# A nanobody against the antiterminator Rof

The target was Rof, a small transcriptional antiterminator from Gammaproteobacteria.

Target sequence: MTDYRPISCALYSRYEVAILHRTPLRVRWRAADGVTHVETLTPEDLVTRDGEEFLVGHNGAGESRCLRLDRVATVPADAQASPA

Starting nanobody (VHH): QVQLVESGGGLVQAGGSLRLSCAASGFTSSDRDTHWYRQAPGKEREWVAAILDAAGDTHYADSVKGRFTISRDNAKNTVYLQMNSLKPEDTAVYYCNVYEWGDDLRPYNYWGQGTQVTVSS

Structure prediction before any mutation:
């Protein structure tokens, strides 16, 4: 049983648009080892596996990222809604 | 119970300064990101600035960059927004928004009730 909590449809759509336009996202997330990451991510895809949804992309150093959508926040540049 | 209380709003002449405070209580983690948003009458809520985690990584909307400074006083558990060179278009209700990062690696989102800032020409 997963503890994943789906994000809002509006936020999911914002990720879809960002992927389509390859709009870089400033993301904040905490790894399982306790390390905090704040980085710019080029979004590539949204994937679903085992009832969980993930943002796939790479950072400026070329490192791959696969971030569970309920475990990441974005820093909006011109957001009209709260970050998730 | 988590509480966020904004203060420091008021009426100020254009070109003036105000400092907003967001006092936090009831949080269980120091791993927190604080944002300021504002909403003018008839307009959508607009993001203003953020301070991410205790390391003090800061971000600003283009419309306030160079005029506003976000900072944190950990001893008082308070985040400040120093607003300089205020313009009438800065008139809005300013909201404090906090994300608390839990052991489940999820951000939990909290909002204050807002403080009014009015900048007269």
């Amino acid at each position: 049983m997963t503890d994943y909590r789906p994000i809002s449809c509006a936020l999911y759509s914002r990720y879809e648009v960002a992927i389509l336009h390859r709009t870089p996202l400033r993301v904040r997330w905490r790894a399982a080892d306790g390390v905090t990451h704040v980085e710019t991510l080029t979004p590539e895809d949204l994937v679903t596996r085992d009832g969980e949804e993930f943002l796939v992309g790479h950072n400026g150093a070329g490192e791959s990222r696969c971030l569970r959508l309920d475990r990441v926040a974005t820093v909006p540049a011109d957001a009209q809604a709260s970050p998730a | 119970q988590v509480q966020l209380v904004e203060s420091g709003g008021g009426l100020v002449q254009a070109g003036g300064s105000l400092r907003l405070s967001c006092a936090a209580s009831g949080f269980t983690s120091s791993d927190r990101d604080t944002h300021w948003y504002r909403q003018a009458p008839g307009k959508e809520r607009e993001w203003v600035a953020a301070i991410l985690d205790a390391a003090g990584d800061t971000h600003y909307a283009d419309s306030v960059k160079g005029r506003f400074t976000i900072s944190r006083d950990n001893a008082k558990n308070t985040v400040y927004l120093q607003m300089n060179s205020l313009k009438p278009e800065d008139t809005a209700v300013y909201y404090c928004n906090v994300y608390e990062w839990g052991d489940d690696l999820r951000p939990y989102n909290y909002w204050g009730q807002g403080t009014q800032v009015t900048v007269s020409s």

The site on Rof spanned strands and loops. The strands presented a basic row, Arg26, Arg28 and Arg30, along with Thr36, Val38, Ala73 and Val75. The loops supplied a cluster of mixed charge (Asp3, Arg5, Asp70 and Arg71, beside the strand residue Arg68) and the C-terminal tail. Numbering runs sequentially along each chain, without an antibody scheme.

All structures and binding changes here were computed, and none was measured at the bench. Every mutation was in the nanobody, and each variant was compared with the working design, the best one up to that point.

## The strand face and the charged cluster

The first variant, p.Asp33Trp/p.Leu52Met, sharply reduced predicted binding. Asp33 in CDR1 had formed a salt bridge with Rof Arg28, while Leu52 in CDR2 only grazed Rof Val75. No reliable complex emerged. Trading a carboxylate for a bulky indole was a plausible cause, although the two mutations were not separated.

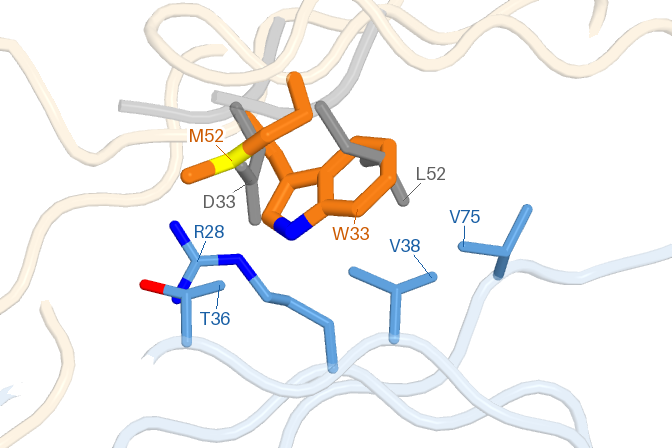
The p.Asp33Trp/p.Leu52Met variant laid onto the earlier pose near Rof Arg28 and Val75, with old side chains gray, new ones orange and target residues blue. The close-ups each come from a single predicted structure, whose polar contacts are dashed; only those that persist from model to model count as bonds in the text.

In CDR3, p.Arg106Phe had a strongly negative predicted effect. Arg106 had made a salt bridge with Rof Asp70 and a hydrogen bond to the backbone of Rof Asp3, despite the nearby positive charges of Arg5 and Arg68. A phenyl ring can do neither, which probably explains why the variant could not be placed with confidence.

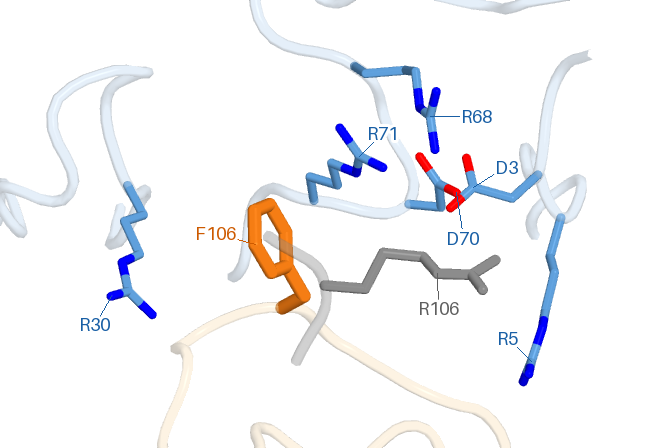
Close-up of p.Arg106Phe with Rof Asp3, Arg5, Arg68 and Asp70.

With p.Leu52Phe, predicted binding was essentially unchanged. The ring packed on Rof Val38 and the nanobody shifted. Its Trp47 and Pro107 gained contacts with Rof Ala79 and Ala73, but its Trp47 and His59 left Val75. Gains and losses apparently cancelled, and leucine stayed.

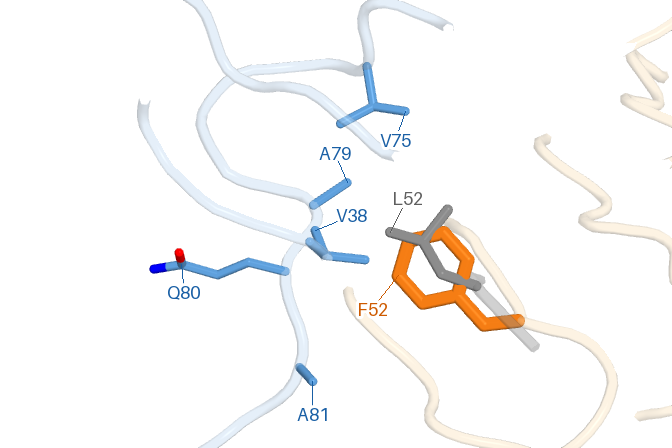
Close-up of p.Leu52Phe with Rof Val38 and Val75.

The pair p.Tyr99Phe/p.Arg106Phe gave a far poorer predicted binder, with no dependable pose. Tyr99 in CDR3 had lacked a steady target contact. Since Phe106 alone had already had this effect, the result said little about position 99.

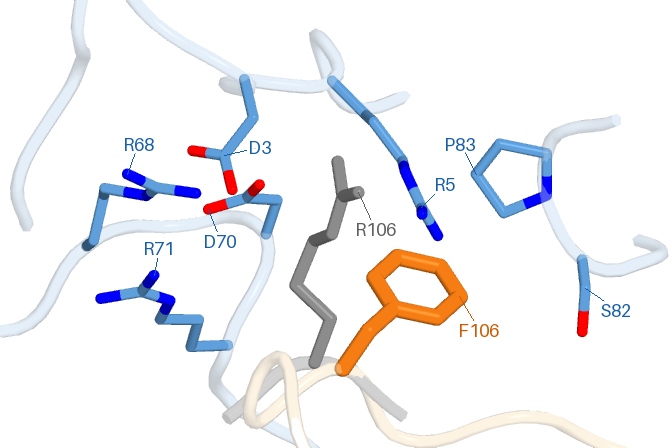
The p.Arg106Phe mutation of the double variant, with Rof Asp3, Arg5 and Asp70.

## CDR3 beside Rof Arg30 and Arg71

For p.Leu105Arg/p.Asn109Phe, predicted binding was improved. Leu105 had packed on Rof Arg30, Ala31, Ala32 and Arg71. Arginine kept the last three contacts and hydrogen-bonded to the Arg30 backbone, though it brought like charge close to Arg71. Phe109 packed on Rof Ala81, where asparagine had merely brushed the tail. The nanobody's Ala54 and Tyr99 also reached Rof Thr36 and Ala77, while its Pro107 left Arg71. Either mutation could have supplied the gain, and both entered the working design.

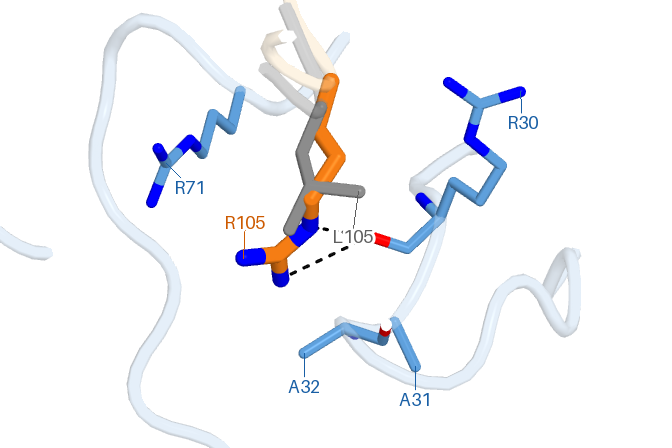
Close-up of p.Leu105Arg with Rof Arg30, Ala31, Ala32 and Arg71.

The predicted effect of p.Asp104Tyr/p.Arg106Asn was strongly negative, and the binding mode became uncertain. Asp104 had made a backbone hydrogen bond to Rof Arg71. Tyrosine removed an acid from this basic neighborhood, while a short, neutral asparagine could not replace the salt bridge from Arg106 to Rof Asp70. Both changes may have contributed.

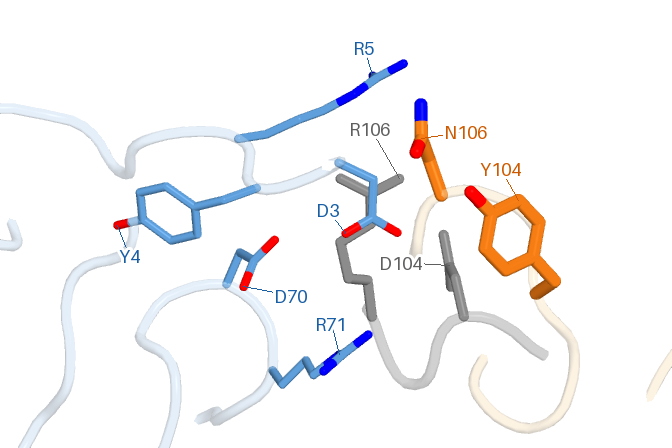
The p.Asp104Tyr/p.Arg106Asn variant laid onto the earlier pose, with Rof Asp3, Asp70 and Arg71.

## CDR2 on the strands

The single mutation p.Ala55Val made a better predicted binder. Alanine had hardly reached Rof Val38, whereas valine packed on both Thr36 and Val38. Its two extra methyl groups likely filled space against this small, largely nonpolar patch. The nanobody's Asp33 stopped packing on Rof Arg28, but Val55 was carried forward.

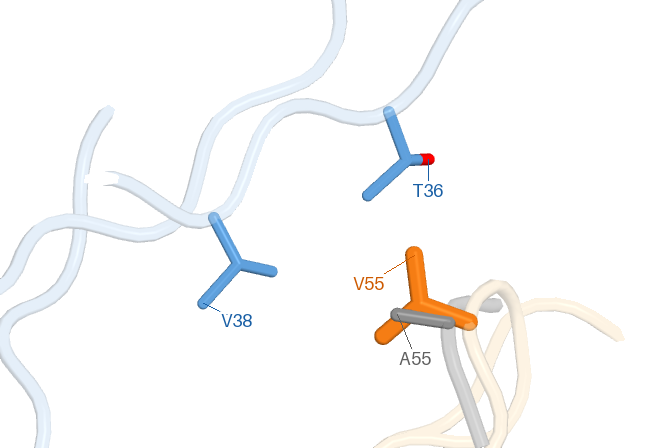
Close-up of p.Ala55Val with Rof Thr36 and Val38.

Predicted binding was improved by p.Leu52Tyr/p.Tyr99Ile. Leu52 by now packed on Rof Val38, and tyrosine extended that contact to Arg26 and Arg28. Aromatic rings pair well with arginine side chains, although phenylalanine had given no gain in the earlier background. Ile99 only skimmed Rof Ala73, giving up the tyrosine's packing on Ala73 and Ala77.

Elsewhere, the nanobody's Asp33 packed on Rof Arg28 again, and its Arg106 added a salt bridge to Rof Asp3, while some packing on Asp70, Val75 and Pro76 was lost. The mutations shared the credit, and both joined the working design.

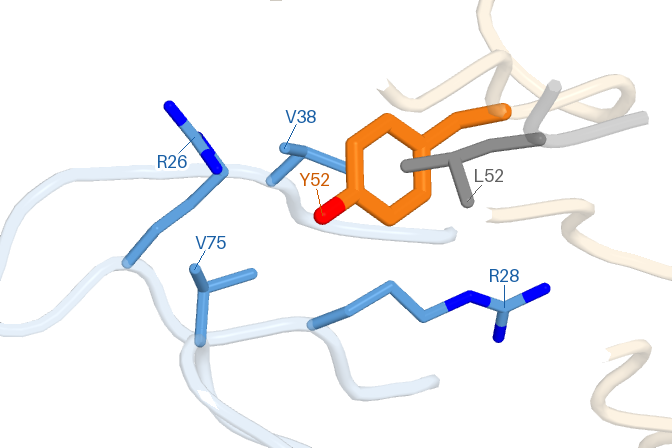
Close-up of p.Leu52Tyr with Rof Arg26, Arg28 and Val38.

## CDR3 from the Rof tail to the charged cluster

The mutation p.Phe109Tyr left predicted binding about the same. The ring's contact moved from Rof Gln80 to Ala79, and framework Tyr95 picked up Rof Pro83. The added hydroxyl formed no hydrogen bond to the target, and Phe109 was retained.

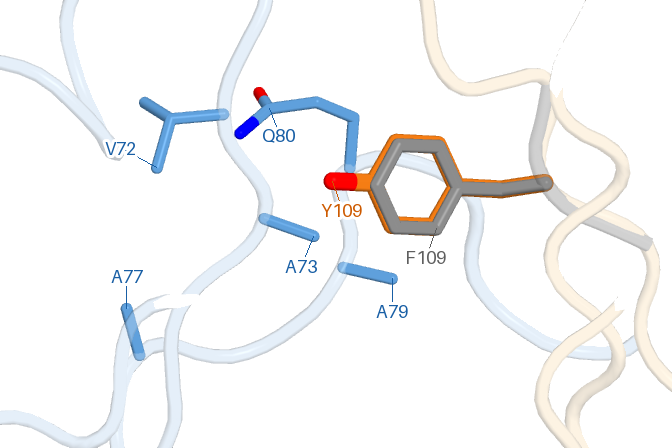
Close-up of p.Phe109Tyr with Rof Ala79 and Gln80.

With p.Arg105Met/p.Pro107Thr, predicted binding was greatly reduced and no trustworthy pose remained. Methionine could not reproduce the hydrogen bond from Arg105 to the Rof Arg30 backbone. Pro107 had resumed packing on Rof Arg71, and its ring may also have stiffened the loop. The starting design had docked with nonpolar leucine at 105, which cast some suspicion on the loss of proline.

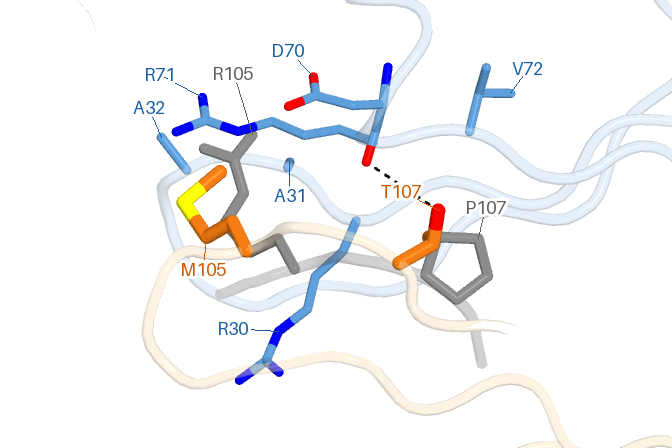
Close-up of p.Arg105Met/p.Pro107Thr with Rof Arg30 and Arg71.

The combination p.Gly102Trp/p.Arg106Glu was a much poorer predicted binder, with no credible docking. Gly102 had made a backbone hydrogen bond to Rof Arg30, and tryptophan might have crowded that close approach. Glu106 reversed the charge that had paired with Rof Asp3 and Asp70.

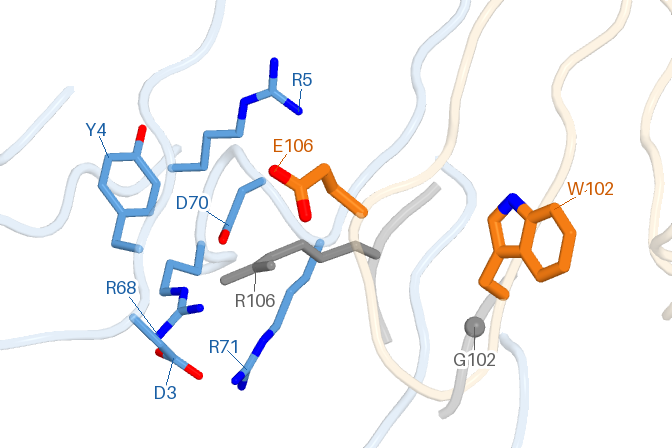
Close-up of p.Gly102Trp/p.Arg106Glu with Rof Asp3, Asp70 and Arg71.

On its own, p.Arg106Glu also had a large negative predicted effect and left the pose undefined, so Trp102 was not needed to explain the previous result. Glutamate might have seemed suited to Rof Arg5 and Arg68. Pairing with the two aspartates appeared to matter more, consistent with the phenylalanine and asparagine variants.

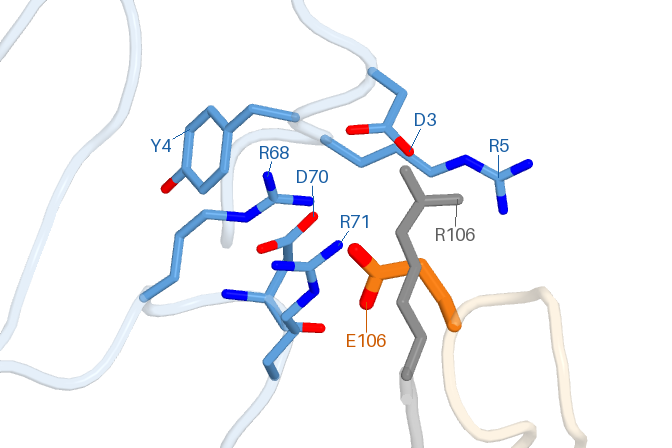
The p.Arg106Glu variant laid onto the earlier pose, with Rof Asp3, Arg5, Arg68 and Asp70.

## Around the arginine row

For p.Tyr52Leu/p.Tyr108Lys, the predicted effect was negative. Leucine kept Rof Val38 but lost Arg26 and Arg28, and the nanobody's Asp33 no longer packed on Arg28. Tyr108 in CDR3 had only brushed Rof Arg5, and lysine found no steady partner. Regained packing on Rof Pro76 and Asp70 did not compensate. This supported a role for Tyr52 without isolating it.

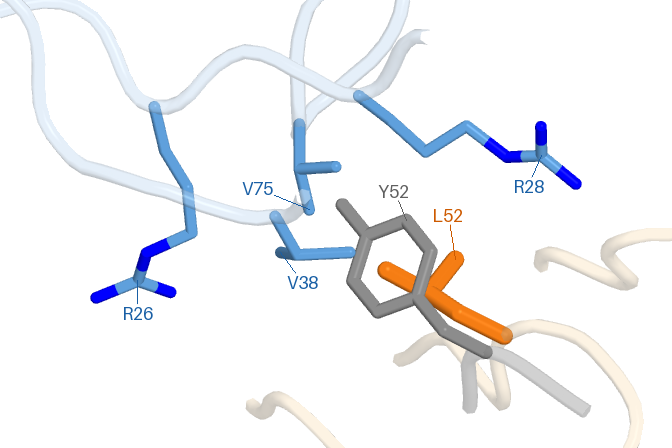
Close-up of p.Tyr52Leu with Rof Arg26, Arg28 and Val38.

Predicted binding was heavily reduced by p.Tyr52Glu/p.Trp101Tyr. Glu52 formed a salt bridge with Rof Arg26 but stopped packing on Arg26 and Arg28. Trp101 in CDR3 had lain against Rof Arg28, Arg71, Val72 and Ala73. Tyrosine instead packed on Arg28, Trp29 and Arg30, and hydrogen-bonded to the backbones of Arg28, Trp29 and Arg71.

The nanobody's Asp31 gained hydrogen bonds too, while its Val55, His59 and Gly102 lost contacts. The new polar bonds apparently could not make up for the lost packing, though neither mutation could be singled out.

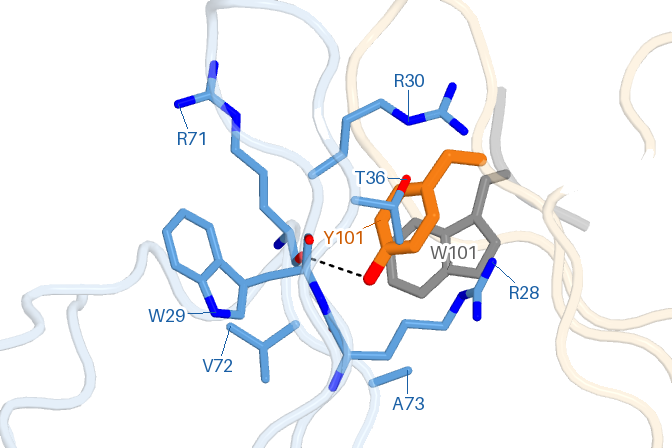
Close-up of p.Trp101Tyr with Rof Arg28, Trp29, Arg30 and Ala73.

The variant p.Asp31Tyr/p.Pro107Ile was a far poorer predicted binder and yielded no convincing complex. Asp31 in CDR1 had formed salt bridges with Rof Arg28 and Arg30, which tyrosine cannot make. The proline resting on Rof Arg71 was removed as well, leaving two plausible causes.

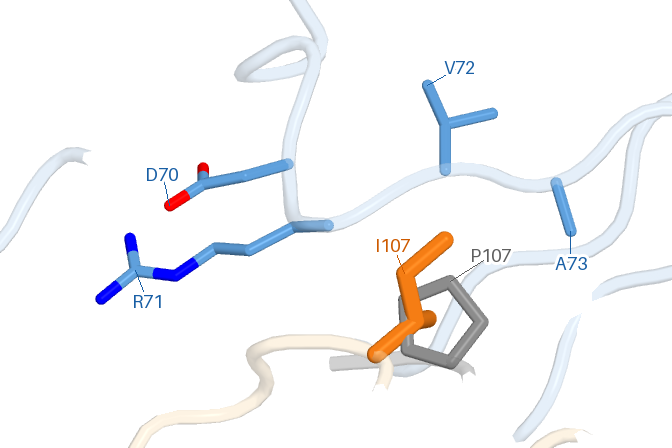
Close-up of p.Pro107Ile with Rof Asp70 and Arg71.

With p.Asp31Asn, predicted binding was reduced. The amide hydrogen-bonded to Rof Arg28, but both salt bridges disappeared, and a new contact between the nanobody's Phe109 and Rof Asp78 did not offset them. Because asparagine nearly matches aspartate in shape, the comparison pointed to charge as the useful property.

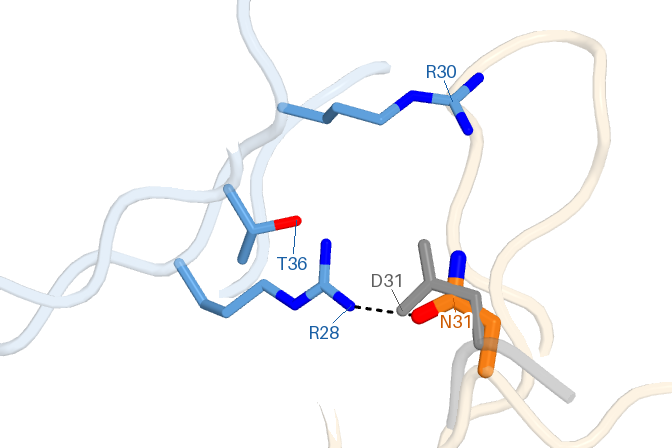
Close-up of p.Asp31Asn with Rof Arg28 and Arg30.

## Facing Rof Arg71 and Arg28

The predicted effect of p.Asp104Ser/p.Arg105Leu was strongly negative. Ser104 lost the backbone hydrogen bond to Rof Arg71 and made no lasting contact. Leu105 packed on Rof Arg30 and Arg71, but gave up Ala31, Ala32 and the hydrogen bond to Arg30. Both neighbors thus lost a polar link, and their shares were unresolved.

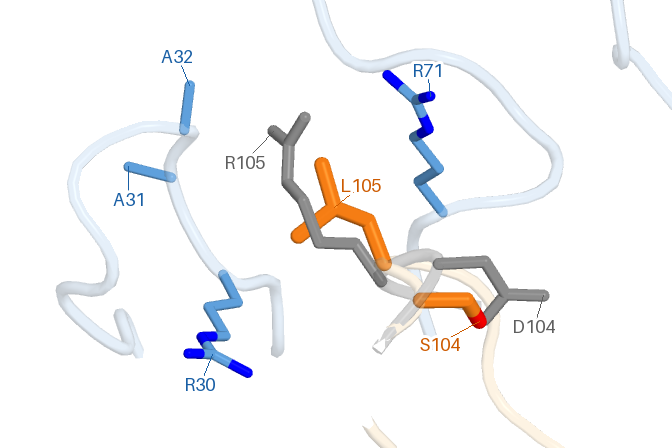
Close-up of p.Asp104Ser/p.Arg105Leu with Rof Arg30, Ala31, Ala32 and Arg71.

The single mutation p.Asp104Lys greatly reduced predicted binding, and the nanobody had no well-defined position. Lysine retains the backbone atoms behind the old bond to Rof Arg71, so the side chain presumably mattered indirectly. Aspartate may have shaped the loop or balanced nearby positive charge, which would also fit the tyrosine and serine variants.

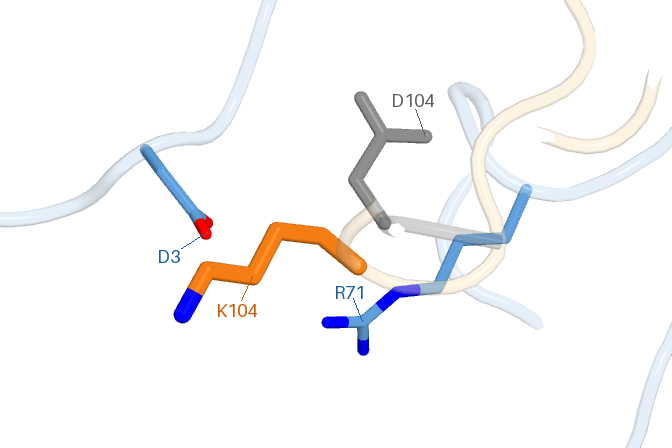
Close-up of p.Asp104Lys with Rof Asp3 and Arg71.

For p.Asp33Glu/p.Ile99Leu, predicted binding was sharply reduced. Glu33 kept the salt bridge and packing with Rof Arg28, and Leu99 still grazed Ala73, so the local contacts did not explain the loss. The pose shifted, however. Although the nanobody's Trp47 and Trp101 gained packing, its Tyr52 left Rof Arg26, and its Ala54 and Val55 left Thr36. Even conservative changes seemed able to displace CDR2.

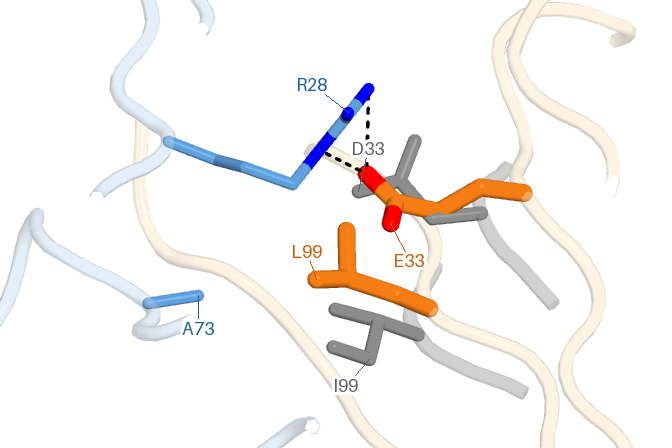
Close-up of p.Asp33Glu/p.Ile99Leu with Rof Arg28 and Ala73.

## The whole interface

The best design carried p.Leu52Tyr/p.Ala55Val/p.Tyr99Ile/p.Leu105Arg/p.Asn109Phe. It was a far better predicted binder than the starting nanobody, and its interface was modelled with confidence.

Final sequence: QVQLVESGGGLVQAGGSLRLSCAASGFTSSDRDTHWYRQAPGKEREWVAAIYDAVGDTHYADSVKGRFTISRDNAKNTVYLQMNSLKPEDTAVYYCNVIEWGDDRRPYFYWGQGTQVTVSS

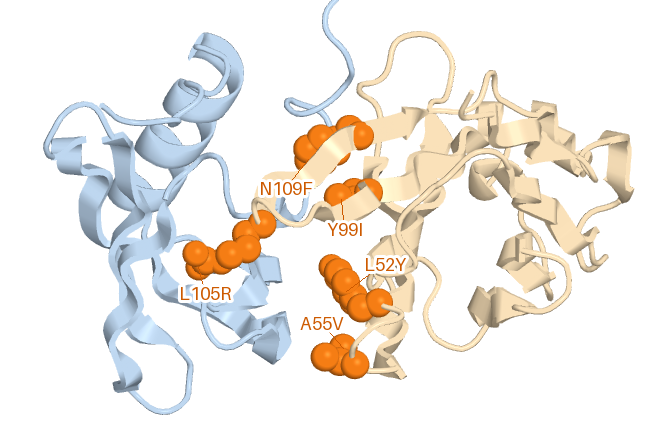
The final complex, with Rof pale blue, the nanobody pale orange and the side chains that differ from the start as orange spheres.

The predictions favored a binder that met Rof's arginines with both acids and aromatic rings. Asp31 paired with Rof Arg28 and Arg30, and Asp33 with Arg28. Tyr52 and Trp101 supplied broad packing, while a small branched hydrophobe, Val55, suited Rof Thr36 and Val38. In CDR3, the clearest preferences were arginine at 106, for Rof Asp3 and Asp70, and aspartate at 104, beside Arg71. Support for Gly102, Arg105 and Pro107 was less direct, and position 109 accepted either phenylalanine or tyrosine.

The predictions argued against neutralizing Asp31, reversing the charge at 104 or 106, or putting a hydrophobic ring at 106. They also disfavored variants that exchanged aromatic packing for polar bonds or pulled CDR2 away from the strands.